# Nanobody design against an HPt domain-containing protein

The target is an HPt domain-containing protein from Eubacteriales.

Target sequence: MQRTDRAAFGISDFYEAVGGDLDEVIDRLEDLDMVKENLLDFSEDTAYAELTENLRKNDSKDAFRAAHTLKGICYTFGIGRLGDSAAAICEELRRGAFPTGEMTERLTKEYDLVIRAIGRLRDGR

Starting nanobody, numbered sequentially along the chain: QVQLVESGGGLVQPGRSLRLSCAASGYTIRRGRMAWYRQAPGKQRELVASILLNVFIDYADSVKGRFTISRDNGKNTVYLQMNSLKPEDTAVYYCNVGFSTYWGQGTQVTVSS

Predicted starting complex, target first:
Amino acid sequence: MQRTDRAAFGISDFYEAVGGDLDEVIDRLEDLDMVKENLLDFSEDTAYAELTENLRKNDSKDAFRAAHTLKGICYTFGIGRLGDSAAAICEELRRGAFPTGEMTERLTKEYDLVIRAIGRLRDGR
Amino acid sequence: QVQLVESGGGLVQPGRSLRLSCAASGYTIRRGRMAWYRQAPGKQRELVASILLNVFIDYADSVKGRFTISRDNGKNTVYLQMNSLKPEDTAVYYCNVGFSTYWGQGTQVTVSS
């Protein structure tokens, strides 16, 4: 009758899942409730969608801005893997080149990971 | 309910300055991201400036060195100081809080000789 007991999914579990560094985030921001609030809001952010749309339209200027915004948000909240994938795309666009299919695939994969982890954080499981 | 009220727009000559304000209610700006976007006729909305927890401030390349985003947490208000205005800065400027969740109605800035 007893189901497998499952620990609640908290902020520490979130950072483990996304490969981030919770201790550095605590040191930088000092308010974990505020961090959680902003992470939950992140799922409604449009920077990722703007990046992918502007890459599809070959709009390198607006793609660069979206990538730079996504990178900055990610590094501020300790989401370093997604941030690194956005930073790599930033560098290609700064050089006047467009990202490779491998780079955009990695971006999508890391973004999906973060969004799923945010969903678990919202639900507590 | 979150409300954002932009003010400070207007018609100015090139080279002049304007200061935009966005007063927030129902949202504590100290705890989140604030941004200014603009949209010129026939163009997509673009980020102008953002401020995130005073640890990340970002500007569009076209406004770097001329525009400054800041906030007054006591007044729960974010500002955009716009110096050396150019005709290409003409647009409706929108305040945004959160990560694209809440938007104001916008304030028109027109730079024309």

All structures and binding outcomes here are computed predictions, and none comes from an experiment.

## CDR2 and CDR3

Round 1 tries L53M in CDR2. The starting binder has no reliable placement on the target, so L53 has no known partners. The variant ranks lower and is dropped. It is also unplaced, leaving no contacts to explain why.

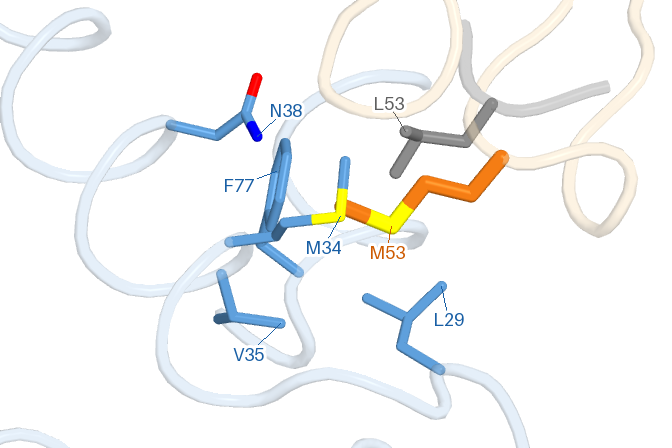
L53M near target L29, M34 and F77, with the old side chain gray, the new one orange and target residues blue. Only one of the repeated predictions is pictured each time, with dashes for its possible hydrogen bonds; only those that persist from model to model count as bonds in the text.

Round 2 makes F56Y+T101S, in CDR2 and CDR3, where contacts are likewise unknown. Computed binding goes down. The binding mode remains uncertain, and the start stays the running best.

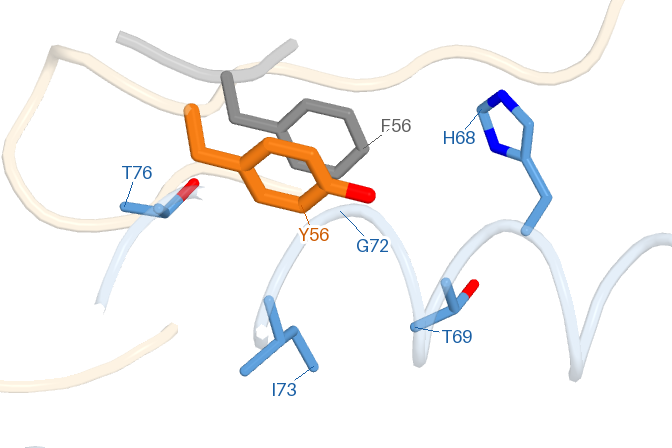
F56Y beside target H68, T69, G72, I73 and T76.

Round 3 applies S100Q to CDR3 of the still unplaced start. This is expected to help, and it becomes the running best. Q100 lies against target T46 and hydrogen-bonds to it, plausibly using its longer reach to help settle the loop.

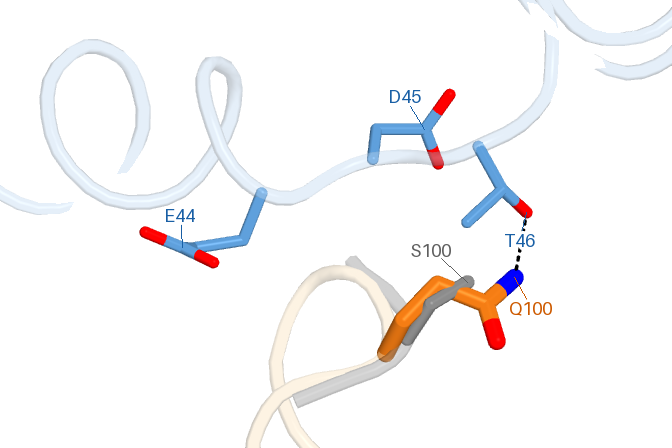
S100Q with target E44, D45 and T46.

Round 4 combines V55L+T101K. Binder V55 rests on target T76, while T101 only grazes target D41 and E44. The pair is expected to give a stronger binder and is carried forward. L55 keeps the T76 contact, and K101 forms a salt bridge with D41 while lying along E44. A positive charge suits this acidic patch, although the round cannot separate the swaps.

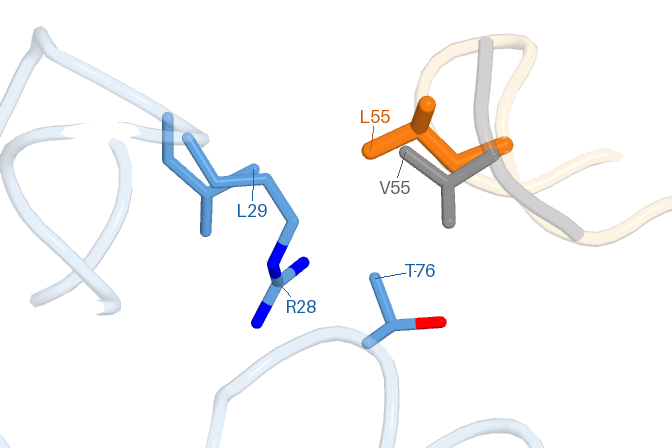
V55L near target R28, L29 and T76.

## The hydrophobic face of CDR2

Round 5 makes L53M+F56Y. Binder L53 sits against target M34 and F77, and F56 covers target H68, T69 and G72. Computed binding falls sharply, so neither is kept. M53 adds target L29, while Y56 stays on G72 and hydrogen-bonds to the H68 backbone but leaves T69. Binder R31 also loses its salt bridge with target D31, which may account for part of the drop.

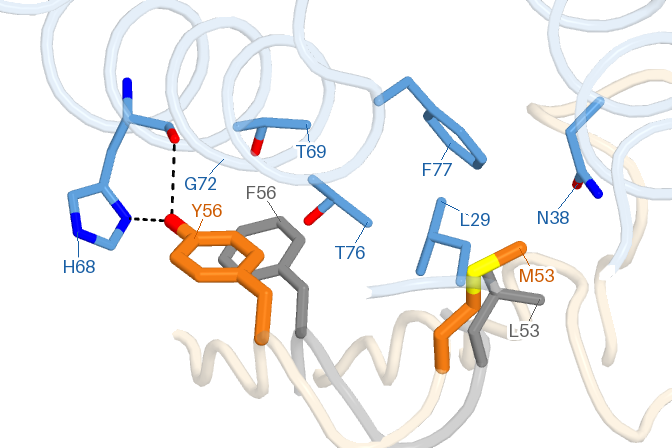
L53M+F56Y among target L29, N38, H68, T69, G72, T76 and F77.

In round 6, L55V+F56Y alters the binder's contacts with target T76 and the H68, T69 and G72 patch. It ranks lower than the running best. V55 moves to target L29, and Y56 lies over G72 and T76. Binder L53 gains target N38 and binder F99 gains target F77, but these apparently do not offset the ring's departure from H68 and T69.

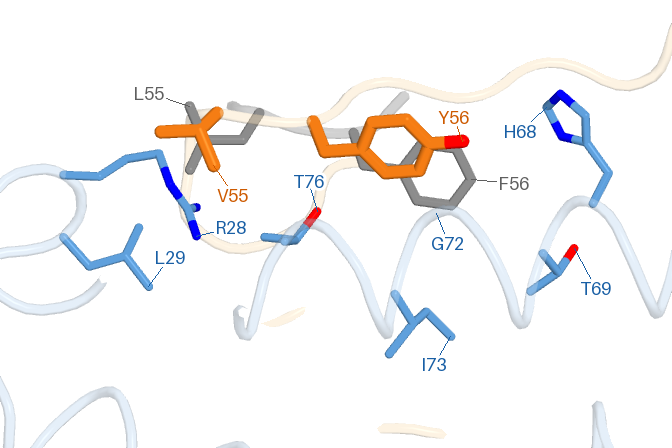
L55V+F56Y with target L29, H68, T69, G72 and T76.

## CDR1 and the tip of CDR3

Round 7 tries R30S+Q100S. Binder R30, in CDR1, has no lasting partner, and Q100 is hydrogen-bonded to target T46. Computed binding goes up, making this the running best. S30 makes no consistent contact either, while S100 hydrogen-bonds to the backbone of target E44. Since glutamine ranked above serine in round 3, either position 100 depends on its surroundings or R30S helps in a way the contacts do not show.

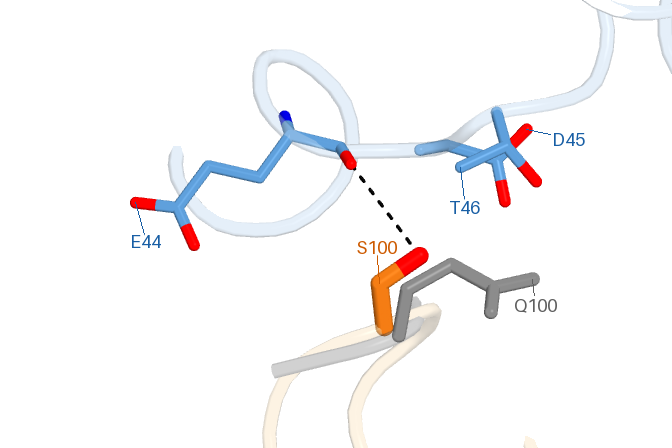
Q100S beside target E44, D45 and T46.

## CDR2 along the target helices

Round 8 brings L53M+F56Y to this background, where L53 meets target M34 and F77 and F56 meets target H68, T69 and G72. The pair is expected to hurt and is discarded. M53 adds target L29 and N38, and Y56 slides onto G72 and T76. Binder D58 and D61 lose their salt bridges to target R65, and binder Y59 loses its backbone hydrogen bond there. New framework contacts, from Q44 to target N54 and D62 and from E46 to R65, seem a poor exchange.

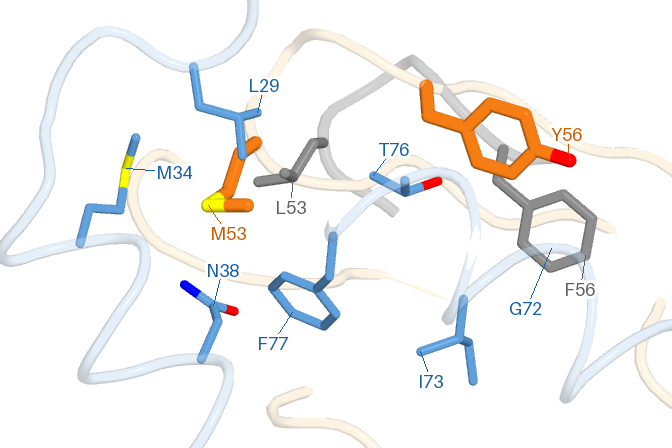
L53M+F56Y near target L29, M34, N38, G72, T76 and F77.

Round 9 is L53G+Y59S, changing the leucine against target M34 and F77 and the tyrosine whose backbone bonds to target R65. The variant is expected to be a weaker binder and is set aside. G53 only brushes M34, S59 hardly reaches target H68, and the nanobody repositions. Binder R33 gains target N38 and I73, and binder Q44 gains target N54, but L52 leaves I73 and F56 leaves H68 and T69. Lost hydrophobic bulk is a plausible cause, though either swap could be responsible.

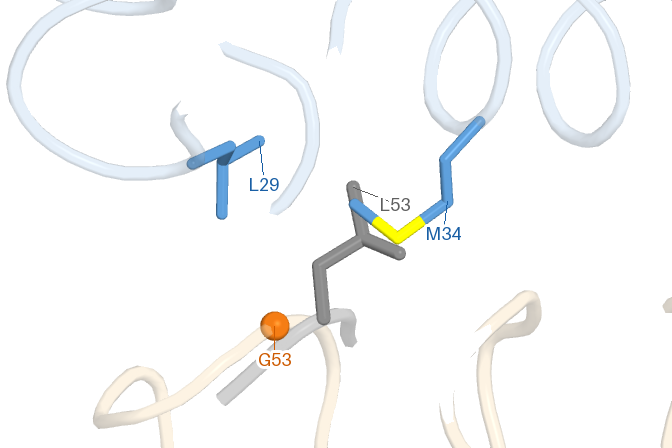
L53G near target L29 and M34, with the old binder overlaid on the new pose.

Round 10 revisits L55V+F56Y, with L55 on target T76 and F56 across target H68, T69 and G72. Computed binding is essentially unchanged, and the running best stands. V55 scarcely reaches T76, Y56 stays on G72 and hydrogen-bonds to H68, and binder L53 picks up target L29. Tyrosine can apparently fit here, but offers no net gain.

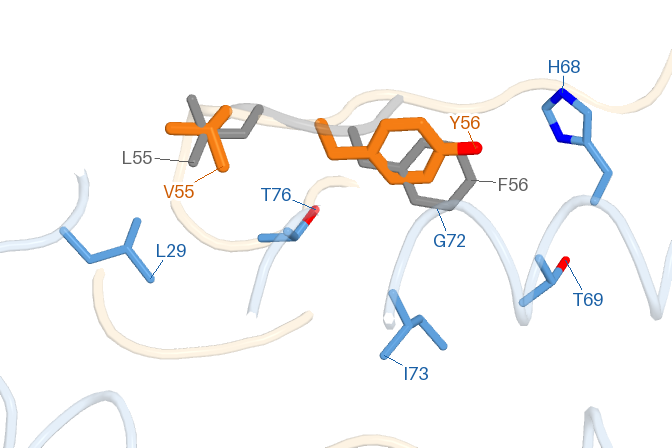
L55V+F56Y with target L29, H68, T69, G72 and T76.

Round 11 tests L55V alone, shortening the side chain on target T76. It ranks about level, and leucine stays. V55 still contacts T76, and binder L53 again reaches target L29. Either aliphatic residue seems adequate, which suggests that T101K supplied the gain in round 4.

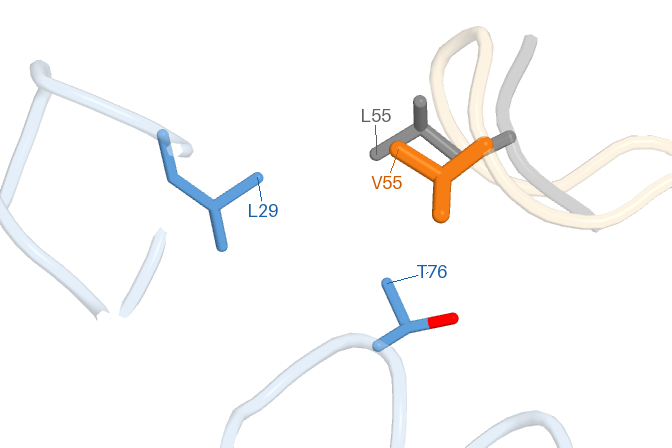
L55V beside target L29 and T76.

## The aromatic contacts

Round 12 makes F56L+F99V. Binder F56 covers target H68, T69 and G72, while F99 in CDR3 nestles among target N38, D41, F42, D45 and I73. The variant ranks far lower and is dropped. It can no longer be placed reliably. Shrinking both rings probably removes too much buried surface, though their separate shares are unknown.

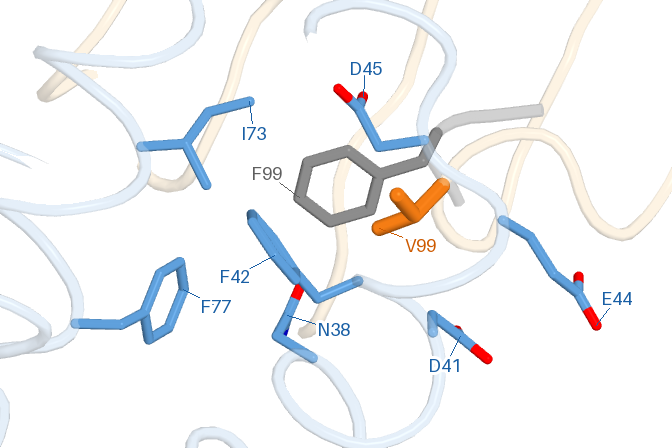
F99V among target N38, D41, F42, D45 and I73.

## The polar edge

Round 13 introduces G32N+S100N. Binder G32 in CDR1 skims target N38, and S100 bonds to the backbone of target E44. Computed binding goes down, so the running best holds. N100 preserves that bond, N32 adds one to target D41, and binder D58 adds one to target T69. These contacts do not explain the decline.

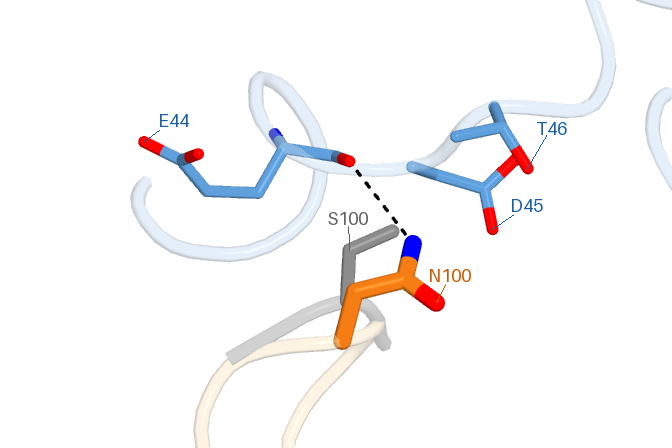
S100N with target E44, D45 and T46.

## The patch around target F77

Round 14 applies L53M alone, against target M34 and F77. It is expected to make little difference and is not adopted. M53 keeps both partners, and binder L55 gains target R28. Methionine seems an acceptable substitute in this background, so the loss in round 8 points to F56Y or the combination.

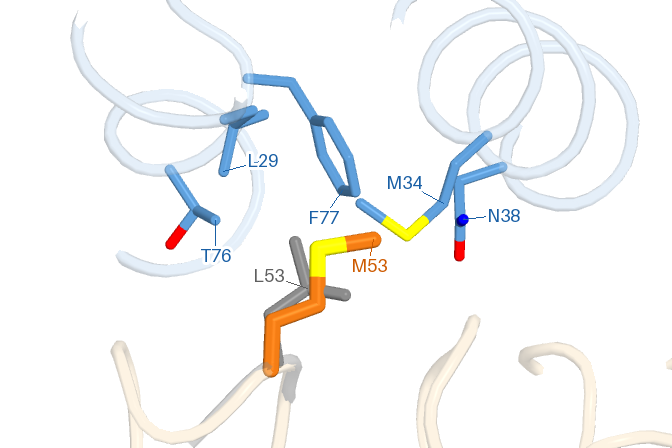
L53M near target L29, M34, N38, T76 and F77.

Round 15 tries L52F, at a CDR2 leucine seated on target I73, T76 and F77. This is expected to hurt, and leucine is retained. F52 leaves I73 and spreads toward target L29, M34 and N38. Binder L53 loses F77, and F56 loses target H68 and T69, while binder R33 and Q44 gain the same contacts as in round 9. The larger ring likely displaces its neighbors.

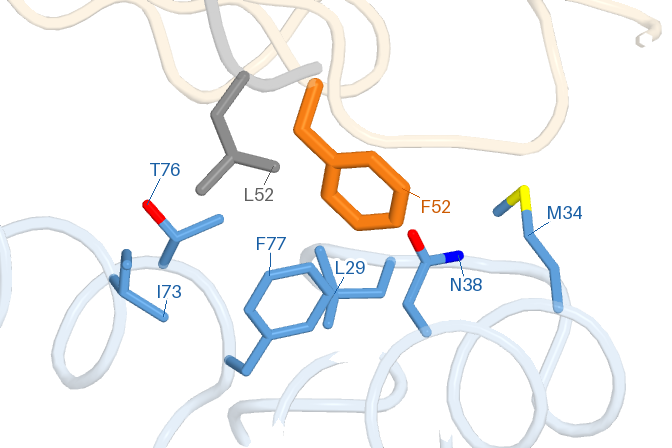
L52F among target L29, M34, N38, I73, T76 and F77.

## CDR1 and the acidic surface

Round 16 makes R31D+G32A. Binder R31 forms salt bridges with target D31 and E37, leans on target M34 and bonds through its backbone to target N38, which G32 only grazes. The variant is expected to be a much weaker binder and is rejected. The new aspartate keeps the M34 and N38 contacts but sits close to the like charge of target D31. A32 still just skims N38, binder F99 loses N38, and binder D58 gains a bond to target T69. Replacing attraction with repulsion is the likeliest cause, though G32A may contribute.

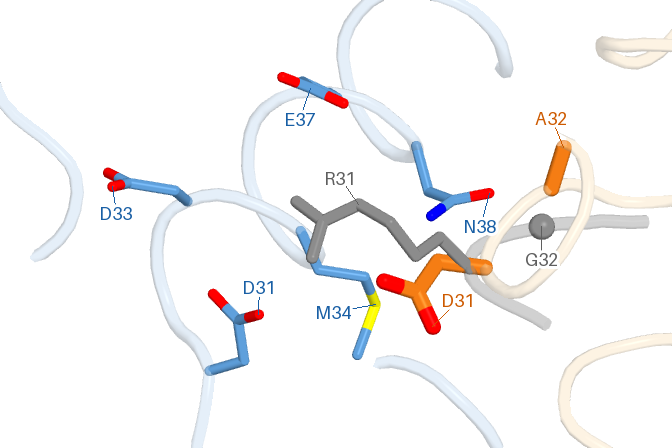
R31D+G32A facing target D31, D33, M34, E37 and N38.

## Around target I73 and D41

Round 17 pairs L52I+F99L. Binder L52 contacts target I73, T76 and F77, and F99 contacts target N38, D41, F42, D45 and I73. Computed binding holds about steady, and the running best is unchanged. I52 keeps all its partners, and L99 gives up only N38. Binder R33 gains I73 and L53 gains T76, while F56 loses target T69. Hydrophobic filling, more than aromaticity, seems to be what position 99 needs.

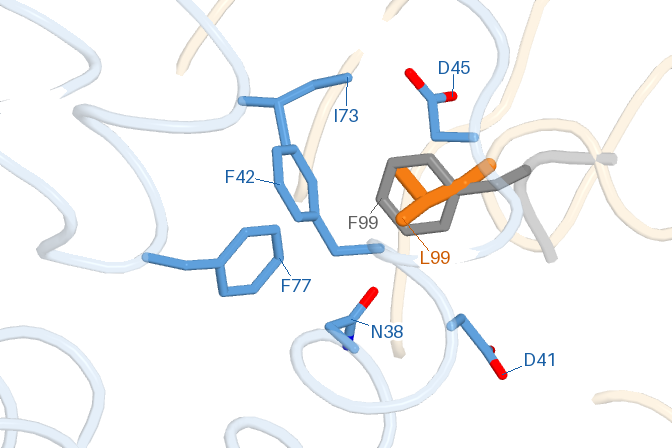
F99L with target N38, D41, F42, D45 and I73.

Round 18 is R33D+G98L. Binder R33 in CDR1 lightly touches target N38, D45 and T69, and G98 in CDR3 lies just within reach of target D41. The variant ranks much lower and is discarded. No dependable binding mode remains. An acid near target D45 could be repelled, and leucine could crowd a space suited to glycine, but neither explanation is tested separately.

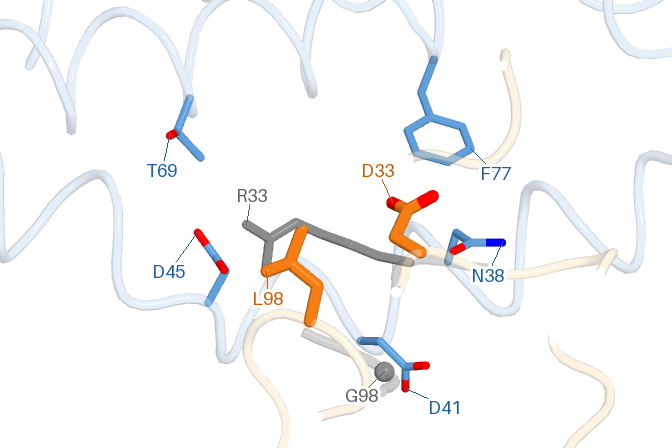
R33D+G98L near target N38, D41, D45 and T69, with the variant overlaid on the earlier design's pose.

Round 19 makes G32S+K101S. Binder G32 skims target N38, and K101 holds the salt bridge with target D41. Computed binding drops steeply, and the swaps are not kept. Both serines only brush D41, and a new bond from binder D58 to target T69 does not compensate. Losing the salt bridge fits round 4, although every variant replacing G32 also ranks lower, so both swaps may matter.

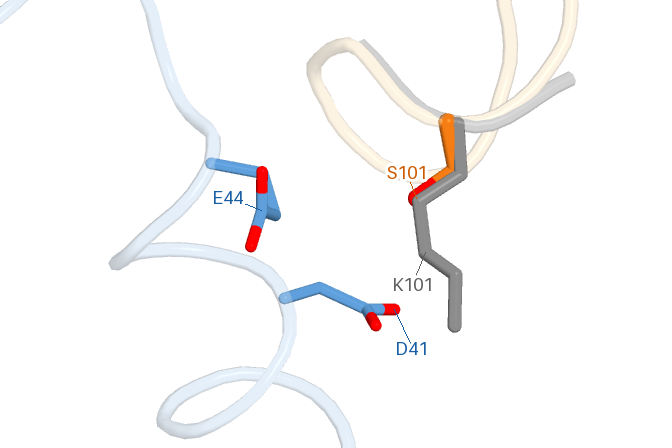
K101S beside target D41 and E44.

## What the target wants

The overall best is the round 7 design, which differs from the start by R30S+V55L+T101K. It is expected to be a far stronger binder than the start, and its interface is modelled with confidence.

Final sequence: QVQLVESGGGLVQPGRSLRLSCAASGYTISRGRMAWYRQAPGKQRELVASILLNLFIDYADSVKGRFTISRDNGKNTVYLQMNSLKPEDTAVYYCNVGFSKYWGQGTQVTVSS

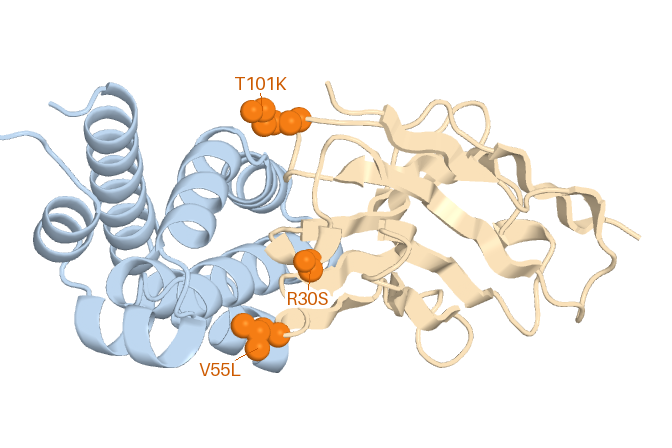
The final complex, with the target pale blue, the binder pale orange and side chains that differ from the start as orange spheres.

The predictions favor a hydrophobic center bordered by complementary charges. Binder positions 52, 53 and 55 suit medium-sized aliphatic side chains against target M34, I73, T76 and F77. Phenylalanine at 56 covers target H68, T69 and G72, and no variant with tyrosine there ranks higher. Position 99 suits phenylalanine, with leucine apparently tolerated, against target F42 and I73.

At the edges, the predictions favor binder R31 facing target D31 and E37, and binder K101 facing target D41. Binder D58 and D61 pair with target R65, which the Y59 backbone also holds, though neither aspartate is swapped here. Serine at 100 reaches the backbone of target E44, with the preference there possibly depending on context.

The predictions argue against a bulky ring at binder position 52 and against shrinking 56 and 99 together. On the evidence of paired swaps, they also disfavor acids at 31 or 33, stripping the side chain from 53, removing the charge at 101, and replacing the glycines at 32 and 98. Added contacts are not expected to help when they displace these central ones.